The binder covered a mostly helical patch of a UpxY family transcription antiterminator from Bacteroidales. One helix presented small side chains alongside a tyrosine and a glutamate, while neighbouring loops added hydrophobic groups and arginines.

Target sequence: MDPNADKQWFAIRVTYSRELTVKAYFEASSIECFVPMRYTLKIQRGKKRRVLEPVIHNLLFVHISKTELDRIKTTMGIRLPIRYMMQTDNGKRIPIVVPDDQMRHFMAVTATYDEQLLYLDPAEINFQQGDLVRITQGIFTGVVGRFLRIKGGRSRRVVVSVQGVMAVATAALPASFVEKIE

The binder was a nanobody of 126 residues, with the starting sequence: QVQLVESGGGLVQAGGSLRLSCAASGNISSDYIVGWYRQTPGSQRELVATIASGELFYAGNTNYVDSVKGRFTISGDNAKNTVYLQMSSLKPEDTAVYYCNLLQDDPKREILTSYWGQGTQVTVSS

In silico complex, binder last:
């Protein structure tokens, strides 16, 4: 039996800003998961400090079979306050599933913690404006996404989206750092 | 209030051994998971090993990441509310700050809550 055969990336809502606790639970259970994090500036005792915190509170992605996640939800109940994020498909409400390639590229960009990253609402992006490219140089090497201008910006960035849940744009990149793949 | 105190870190030569301890105090549940994590500068904390007690949690009794299997052993002493990480055949790559994490229900709200210790440094010299 291939233990990974039925695993999918689900987008999960977590109540009460418990996404980091839920992350620790999944990690301790040997379940792959991801919470997008970024550095923010906070003022503590009159000084600015860089603090690593969730990009979006109450959000976690988990790589697991639906059967096993449903079992966990039933067993843990209110102890693990999680819900599927849902989408409408042909009039039916189904869980949001993020394709593996999207998730891999999203994590690769997000995990750099580059201060020039932009986190975006996918609904505000026209992905058809950009070529599908692979980044060939720099800290984002290997990432695939759409090479386009963000509203209000002058330079193009590579944008990676996770199934309408959120998007991340790299720092501005010169065209020499990307290669078109479609 | 739950508090965790790690101890047992230090400097050791490659191939050597250390035993880390995580002592818990306060209101400890009968159902819990304790995890050892490690962190190098510039990286997030990474899971090393876990041990679960009770019947409620998915993870079973013990788990290890591949890079430490056969070298590290996690164990508990319920009488002392202490969890140990026995580290053997240490490598320079094991150099990190090691943190203890406890997951259990908040006794007032029945919601899963995570508690962290302050960490203990392990340095493995070649």
């Amino acid at each position: 039996m291939d233990p990974n055969a039925d695993k999918q990336w689900f987008a999960i809502r977590v109540t009460y800003s418990r996404e980091l606790t839920v992350k620790a639970y999944f990690e301790a259970s040997s379940i792959e998961c991801f919470v997008p994090m970024r550095y923010t500036l906070k003022i503590q005792r009159g000084k600015k400090r860089r603090v690593l915190e969730p990009v979006i509170h109450n959000l976690l992605f988990v790589h697991i079979s639906k059967t096993e996640l449903d079992r966990i939800k039933t067993t843990m109940g209110i102890r693990l306050p999680i819900r599927y994020m849902m989408q409408t498909d042909n009039g039916k409400r189904i869980p949001i599933v993020v394709p593996d390639d999207q998730m891999r590229h999203f994590m690769a960009v997000t995990a750099t913690y580059d201060e020039q990253l932009l986190y975006l609402d996918p609904a505000e992006i026209n992905f058809q404006q950009g070529d599908l490219v692979r980044i060939t140089q720099g800290i984002f090497t290997g990432v695939v996404g759409r090479f386009l201008r963000i509203k209000g910006g002058r330079s193009r960035r590579v944008v990676v989206s996770v199934q309408g849940v959120m998007a991340v744009a790299t720092a501005a990149l010169p065209a020499s750092f990307v290669e078109k793949i479609e | 209030q739950v508090q965790l105190v790690e101890s047992g870190g230090g400097l050791v030569q490659a191939g050597g051994s250390l035993r880390l301890s995580c002592a818990a105090s306060g209101n400890i549940s009968s159902d819990y998971i304790v995890g050892w994590y490690r962190q190098t500068p510039g990286s997030q904390r990474e899971l090393v090993a876990t041990i679960a007690s009770g019947e409620l949690f998915y993870a079973g009794n013990t788990n290890y990441v591949d890079s430490v299997k056969g070298r590290f052993t996690i164990s508990g002493d319920n009488a002392k509310n202490t969890v140990y990480l026995q580290m053997s055949s240490l490598k320079p790559e094991d150099t990190a700050v090691y943190y203890c994490n406890l997951l259990q229900d908040d006794p007032k709200r029945e919601i899963l809550t995570s508690y962290w210790g302050q960490g203990t440094q392990v340095t493995v010299s070649s």

Residues are numbered sequentially along each chain, without an antibody numbering scheme. At the outset, the binder's recognition loops CDR1 and CDR2 met the target around Ala28, with CDR2 also reaching Met76 and Arg79. CDR3 lay against target Thr21, Ala24, Tyr25 and the adjacent loops. None of these binders was made or assayed, and all structures and outcomes were computed.

## Trial 1: position 56

Methionine in place of Leu56 matched the starting design in predicted binding. In CDR2, the leucine had rested against target Arg79, and the longer, flexible methionine reached target Met76 as well. The added contact brought no clear benefit, and leucine was kept.

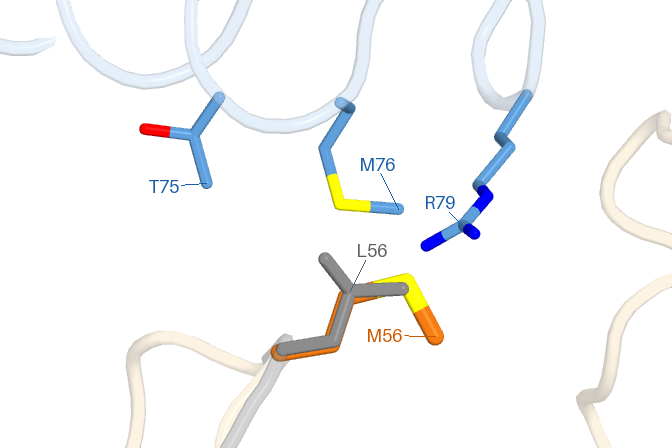
Methionine (orange) in place of Leu56 (gray), with target Thr75, Met76 and Arg79 in blue. Each close-up shows one of several predicted models, with close polar atoms joined by dashes; the text follows the consensus of the predictions, so the two can differ.

## Trial 2: position 50

Compared with the starting design, serine in place of Thr50 ranked higher for predicted binding. Both CDR2 side chains touched target Ala28, but serine also formed a hydrogen bond to its backbone, and binder Tyr37 in the framework gained one to target Glu27. Removing threonine's methyl group may have let the hydroxyl settle more favorably against the helix. The change was carried forward.

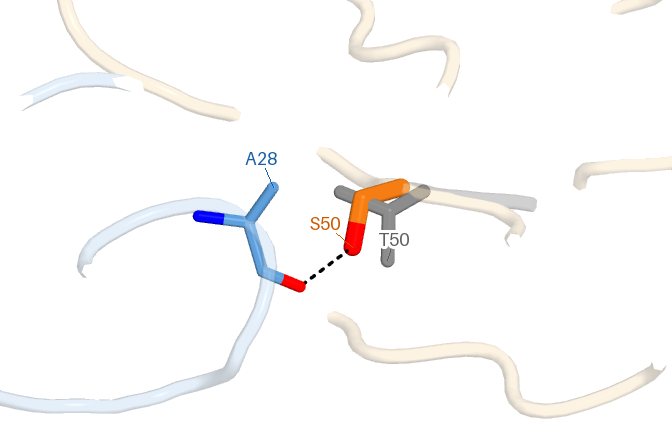
Serine in place of Thr50, beside target Ala28.

## Trial 3: position 114

On this prediction, leucine in place of Ser114 would strengthen binding. The CDR3 serine had touched only target Thr21, whereas leucine spanned Thr21 and Ala24. Binder Leu112 also gained contact with target Arg79. The methyl groups of threonine and alanine offered a small nonpolar patch, which leucine probably covered better. This variant became the best design so far.

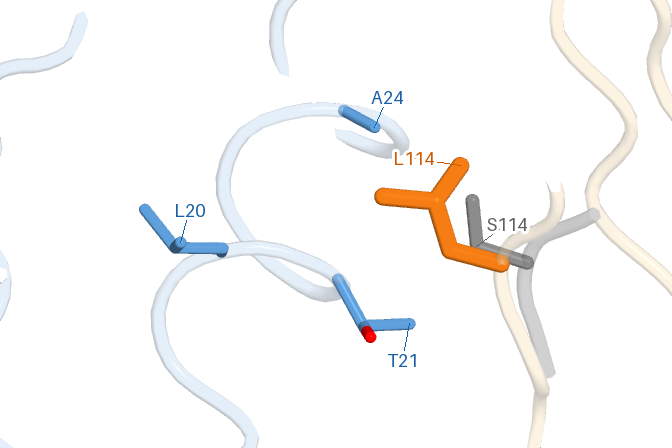
Leucine in place of Ser114, with target Leu20, Thr21 and Ala24.

## Trial 4: positions 103, 112 and 114

Methionine in place of Leu103, threonine in place of Leu112 and glutamine in place of Leu114 made predicted binding far weaker. Between them, these CDR3 leucines had covered target Thr21, Ala24, Tyr25, Met76 and Arg79. The variant could not be placed reliably on the target, so its contacts were unknown. Loss of hydrophobic cover was a plausible cause, but no single change could be blamed, and none was kept.

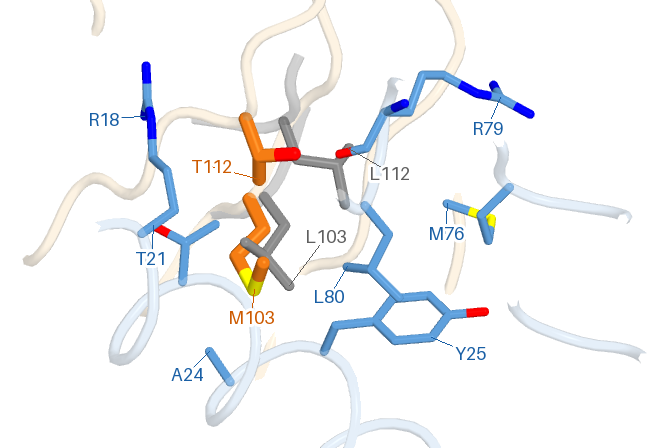
Threonine in place of Leu112 and methionine in place of Leu103, overlaid on the earlier design's pose near target Ala24, Tyr25, Met76 and Arg79.

## Trial 5: positions 31, 110 and 114

For asparagine in place of Asp31, proline in place of Glu110 and proline in place of Leu114, the predicted outcome was a loss of affinity. Position 31 in CDR1 lost its marginal contact with target Arg79, while Pro110 in CDR3 settled against target Ile78. Pro114 only grazed target Arg18 and Thr21, and binder Tyr58 left target Ser29. Losing the leucine's cover of the helix may have contributed, although the trial did not isolate it. The set was discarded.

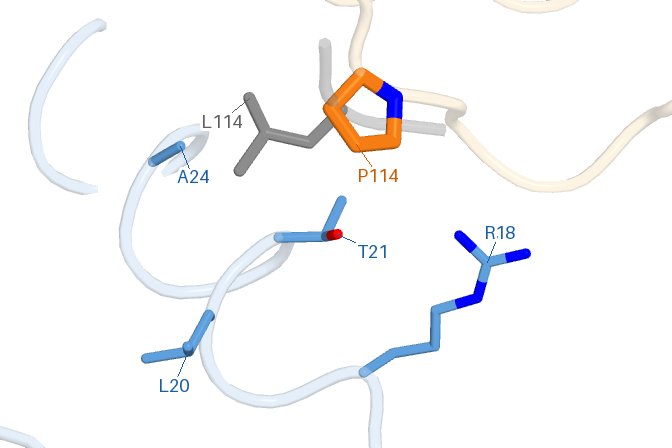
Proline in place of Leu114, with target Arg18, Leu20, Thr21 and Ala24.

## Trial 6: position 58

Tryptophan in place of Tyr58 stood about level with the best design so far in computed binding. The CDR2 tyrosine had lain against target Ser29, and the larger ring added Ala28, but binder Leu103 lost contact with target Ala24. These differences may have offset each other, and tyrosine stayed.

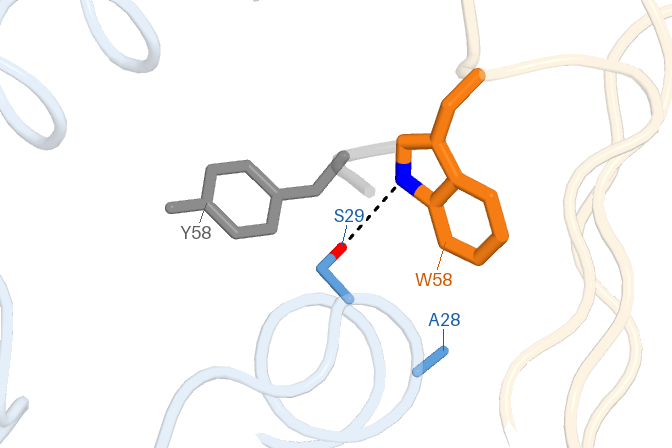
Tryptophan in place of Tyr58 near target Ala28 and Ser29, with the old binder overlaid on the new pose.

## Trial 7: position 113

Set against the best design so far, proline in place of binder Thr113 ranked far lower for predicted binding. The threonine had only brushed target Arg18 and Thr21, and proline made no lasting contact. Elsewhere, binder Ile33, Tyr58 and Leu103 lost contact with target Tyr25, Ser29 and Ala24, respectively. Proline restricts the backbone and lacks an amide hydrogen, so it may have distorted CDR3 between Leu112 and Leu114 and shifted the binder. Threonine was retained.

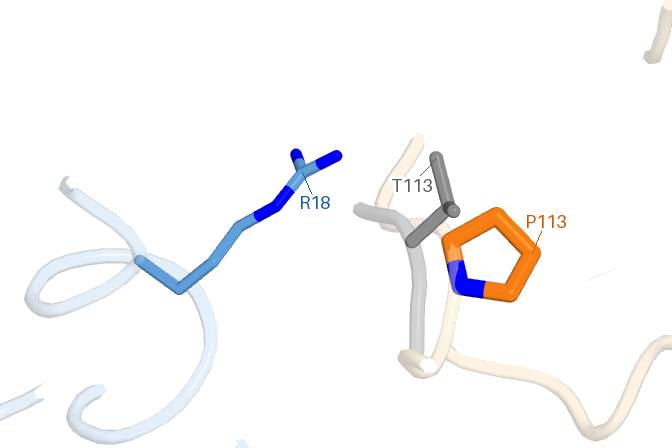
Proline in place of binder Thr113, near target Arg18.

## Trial 8: positions 110, 113 and 114

As modelled, proline in place of Glu110, proline in place of Thr113 and glutamate in place of Leu114 would weaken binding greatly. No dependable binding arrangement emerged. The first two positions had made only glancing contacts, but the set repeated the unfavorable Pro113 and put a charge where leucine had covered target Thr21 and Ala24. Either could have contributed, and all three changes were dropped.

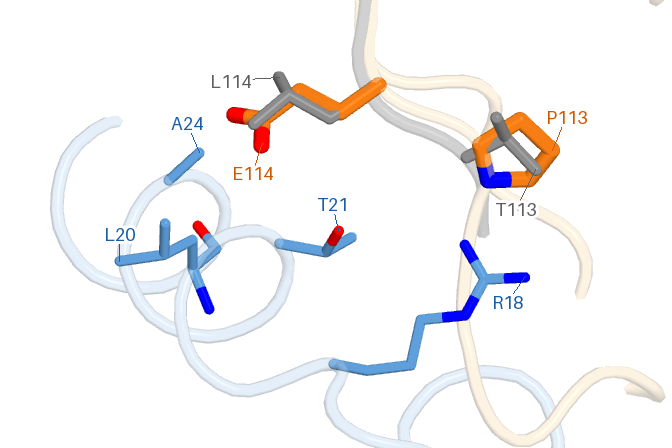
Glutamate in place of Leu114 and proline in place of Thr113, overlaid on the earlier design's pose near target Arg18, Leu20, Thr21 and Ala24.

## Trial 9: position 50

Glycine in place of Ser50 made predicted binding weaker. Without a side chain, the position lost both its contact with target Ala28 and the hydrogen bond. Nearby, binder Leu56 gained a backbone hydrogen bond to target Tyr25 and contact with Met76, while binder Phe57 reached target Ala28. These gains apparently did not compensate. Serine was kept, its advantage over both glycine and threonine suggesting a preference for a hydroxyl with little bulk.

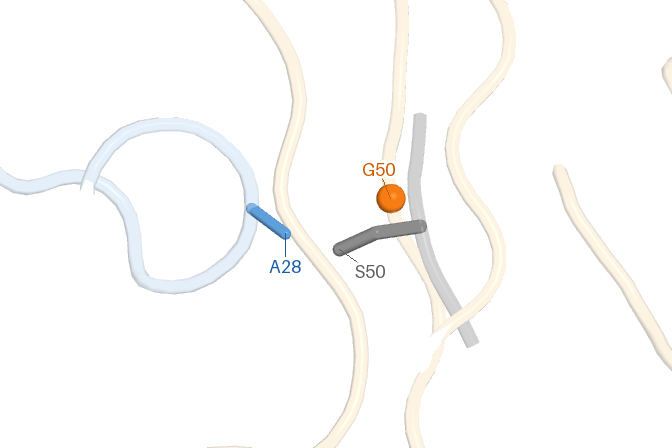
Glycine in place of Ser50, beside target Ala28.

## Trial 10: position 114

Asparagine in place of Leu114 gave a predicted loss of affinity. The amide still touched target Thr21 and formed a hydrogen bond to it, but no longer reached Ala24. A polar group must give up water to make such a bond, which may explain why nonpolar cover did better here than either asparagine or serine. Leucine remained.

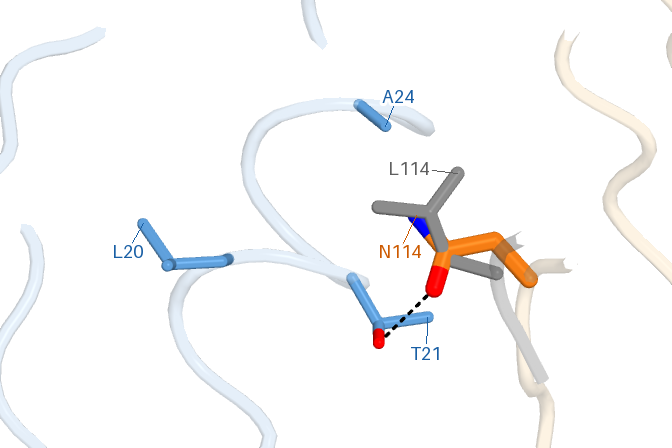
Asparagine in place of Leu114, with target Leu20, Thr21 and Ala24.

## Trial 11: positions 58, 110 and 111

Asparagine in place of Tyr58, lysine in place of Glu110 and phenylalanine in place of Ile111 together outperformed the best design so far in predicted binding. Asn58 gave up the contact with target Ser29, and Lys110, like the glutamate, only skimmed target Ile78 and Arg79. Phe111 in CDR3 kept target Tyr16 and Pro81 and exchanged Arg18 for Ile78. Binder Leu56 gained target Met76, while binder Ile33 and Leu103 lost target Tyr25 and Ala24, respectively.

An aromatic ring plausibly suited the hydrophobic cluster around position 111, but its effect was not separated from the others. All three changes were carried forward.

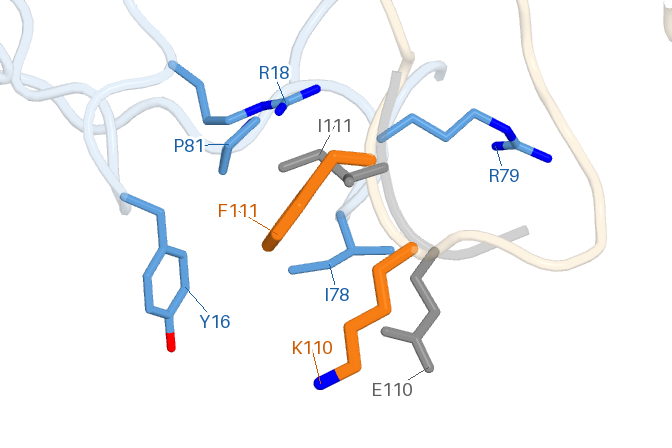
Phenylalanine in place of Ile111 and lysine in place of Glu110, with target Tyr16, Arg18, Ile78, Arg79 and Pro81.

## Trial 12: positions 33, 57 and 103

Beside the best design so far, a variant with tryptophan in place of Ile33, methionine in place of Phe57 and tyrosine in place of Leu103 ranked far lower for predicted binding. Ile33 had touched target Ala28, Phe57 target Tyr25 and Met76, and Leu103 target Tyr25. The variant's placement was too uncertain to assign contacts. Two larger rings may have crowded the helix, or the loss of Phe57 may have mattered. The set was not kept.

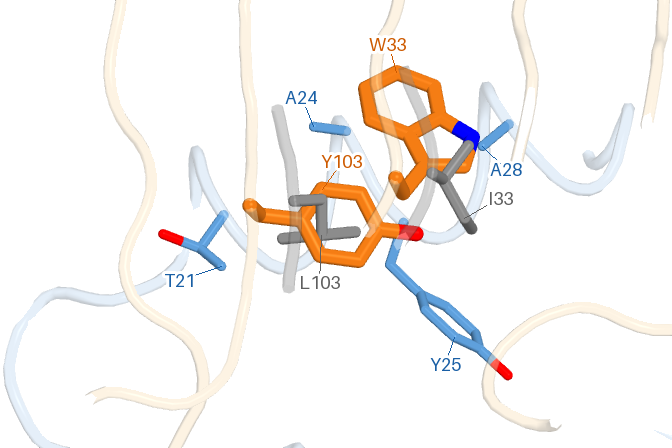
Tyrosine in place of Leu103 and tryptophan in place of Ile33, with target Thr21, Ala24, Tyr25 and Ala28.

## Trial 13: positions 56, 105 and 112

According to the prediction, isoleucine in place of Leu56, isoleucine in place of Asp105 and asparagine in place of Leu112 would make binding much weaker. Ile56 preserved the contacts with target Met76 and Arg79. Ile105 in CDR3 still touched that arginine but could not form the aspartate's salt bridge. Asn112 kept the bond between its backbone and that of target Arg79 and added another from its side chain, yet lost the packing against Met76 and Arg79 and the hydrogen bond to target Arg18. Binder Arg109 also came close to the similarly charged target Arg18. Poorer charge pairing and less hydrophobic contact were both plausible causes, and the changes were discarded.

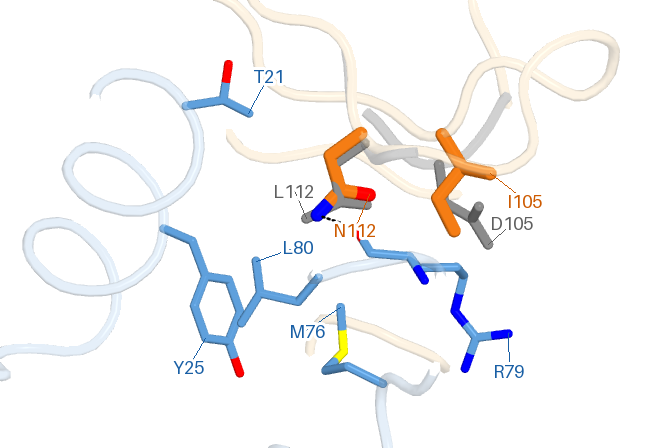
Asparagine in place of Leu112 and isoleucine in place of Asp105, with target Tyr25, Met76 and Arg79.

## Trial 14: positions 50, 56 and 103

Leucine in place of Ser50, glutamine in place of Leu56 and tryptophan in place of Leu103 made computed binding far weaker. No trustworthy complex was obtained. The set removed the hydroxyl bonded to target Ala28, made the partner of target Met76 and Arg79 polar, and added bulk where leucine had met target Tyr25. Any of these could have impaired the fit, and none was retained.

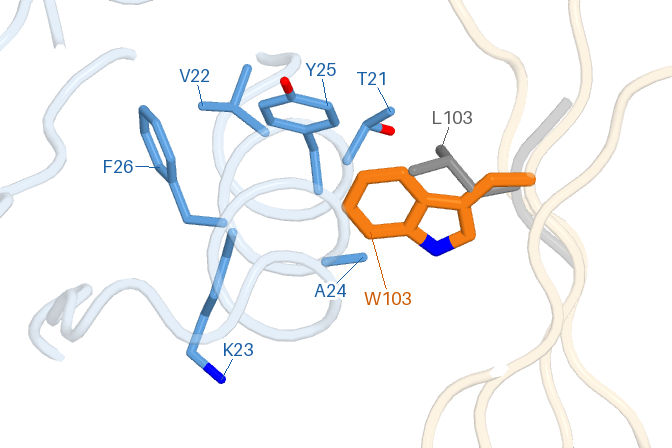
Tryptophan in place of Leu103, overlaid on the earlier design's pose beside target residues Thr21 to Phe26.

## Trial 15: position 56

For tyrosine in place of Leu56, the predicted outcome was lower affinity. Leucine had touched both target Met76 and Arg79, whereas tyrosine touched only Met76. Since methionine had reached both without penalty, the rigid ring probably fitted less well than an aliphatic chain. Leucine stayed.

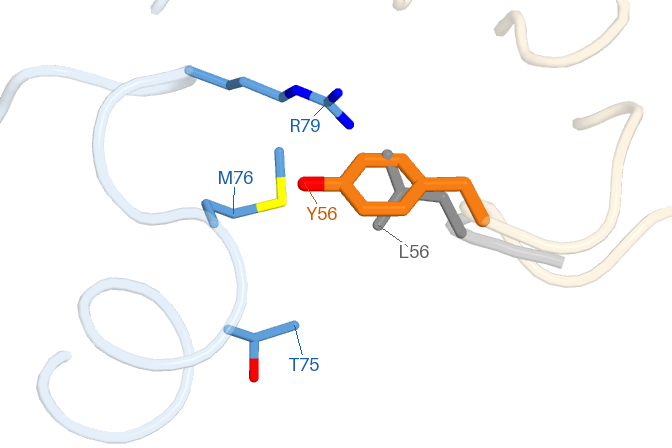
Tyrosine in place of Leu56, with target Thr75, Met76 and Arg79.

## Trial 16: position 110

Aspartate in place of Lys110 roughly matched the best design so far in predicted binding. Aspartate rested against target Ile78, where lysine had made only fleeting contact with Ile78 and Arg79. Tolerance of the reversal suggested that charge mattered little here, and lysine was kept.

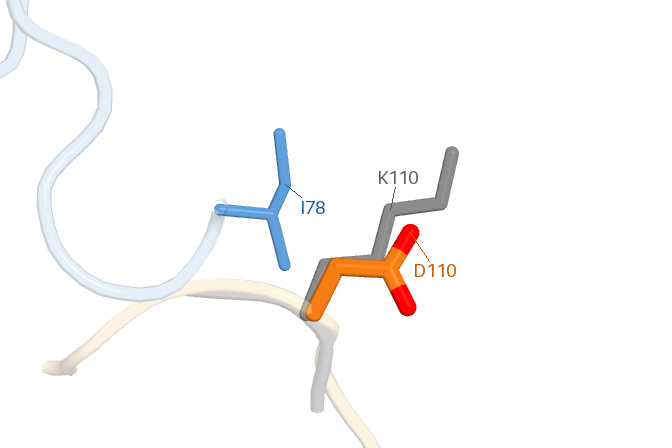
Aspartate in place of Lys110, beside target Ile78.

## Trial 17: position 103

Compared with the best design so far, isoleucine in place of Leu103 ranked about equally for predicted binding. It kept the contact with target Tyr25 and added Ala24, while binder Ile33 regained target Tyr25. A hydrophobic side chain of the same size thus seemed acceptable, although the extra contacts gave no clear advantage. Leucine was retained.

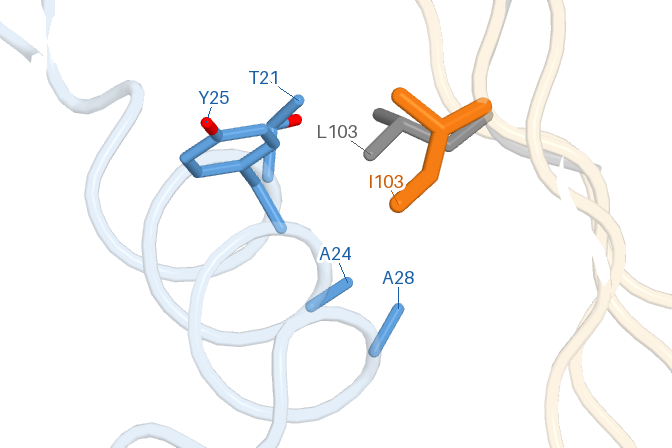
Isoleucine in place of Leu103, with target Thr21, Ala24, Tyr25 and Ala28.

## The final design and the target's preferences

The best design overall came from trial 11 and ranked far above the start in predicted binding, with a confidently modelled interface. It carried serine in place of Thr50, asparagine in place of Tyr58, lysine in place of Glu110, phenylalanine in place of Ile111 and leucine in place of Ser114.

Final sequence: QVQLVESGGGLVQAGGSLRLSCAASGNISSDYIVGWYRQTPGSQRELVASIASGELFNAGNTNYVDSVKGRFTISGDNAKNTVYLQMSSLKPEDTAVYYCNLLQDDPKRKFLTLYWGQGTQVTVSS

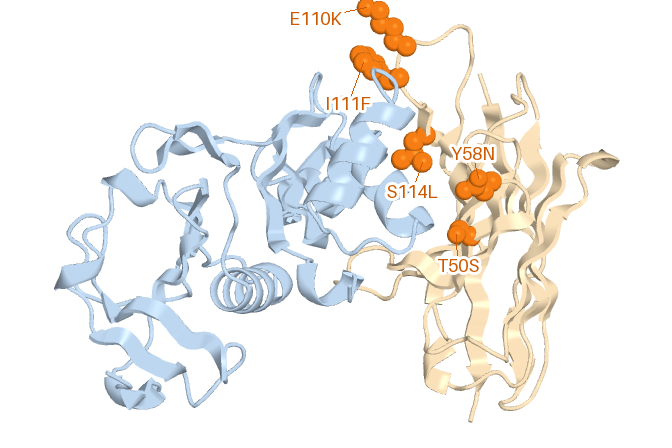
The final complex, with the target pale blue, the binder pale orange and the side chains that differ from the start as orange spheres.

Along the target helix, the predictions favored a small hydroxyl side chain at binder position 50, bonded to the backbone of target Ala28, and leucine at 114, covering target Thr21 and Ala24. Single changes supported both preferences. Leucine or isoleucine at binder position 103 suited target Tyr25. Binder Ile33 and Phe57 completed this hydrophobic face, and framework residues Tyr37, Gln44 and Asn63 added hydrogen bonds, although none of these five was changed alone.

Around target Met76 and Arg79, the predictions favored leucine or methionine at binder position 56. The best design also used Asp105 for a salt bridge, Leu112 for packing and backbone hydrogen bonds, and Phe111 against target Tyr16, Ile78 and Pro81, but support for these came only from combined changes. Binder positions 58 and 110 appeared more permissive.

The predictions disfavored proline at binder position 113 strongly, and also glycine at 50, tyrosine at 56 and the polar residues tried at 114. Large aromatic residues at 103 and polar ones at 112 appeared only in combinations that fared far worse, which argued for caution without establishing their individual cost.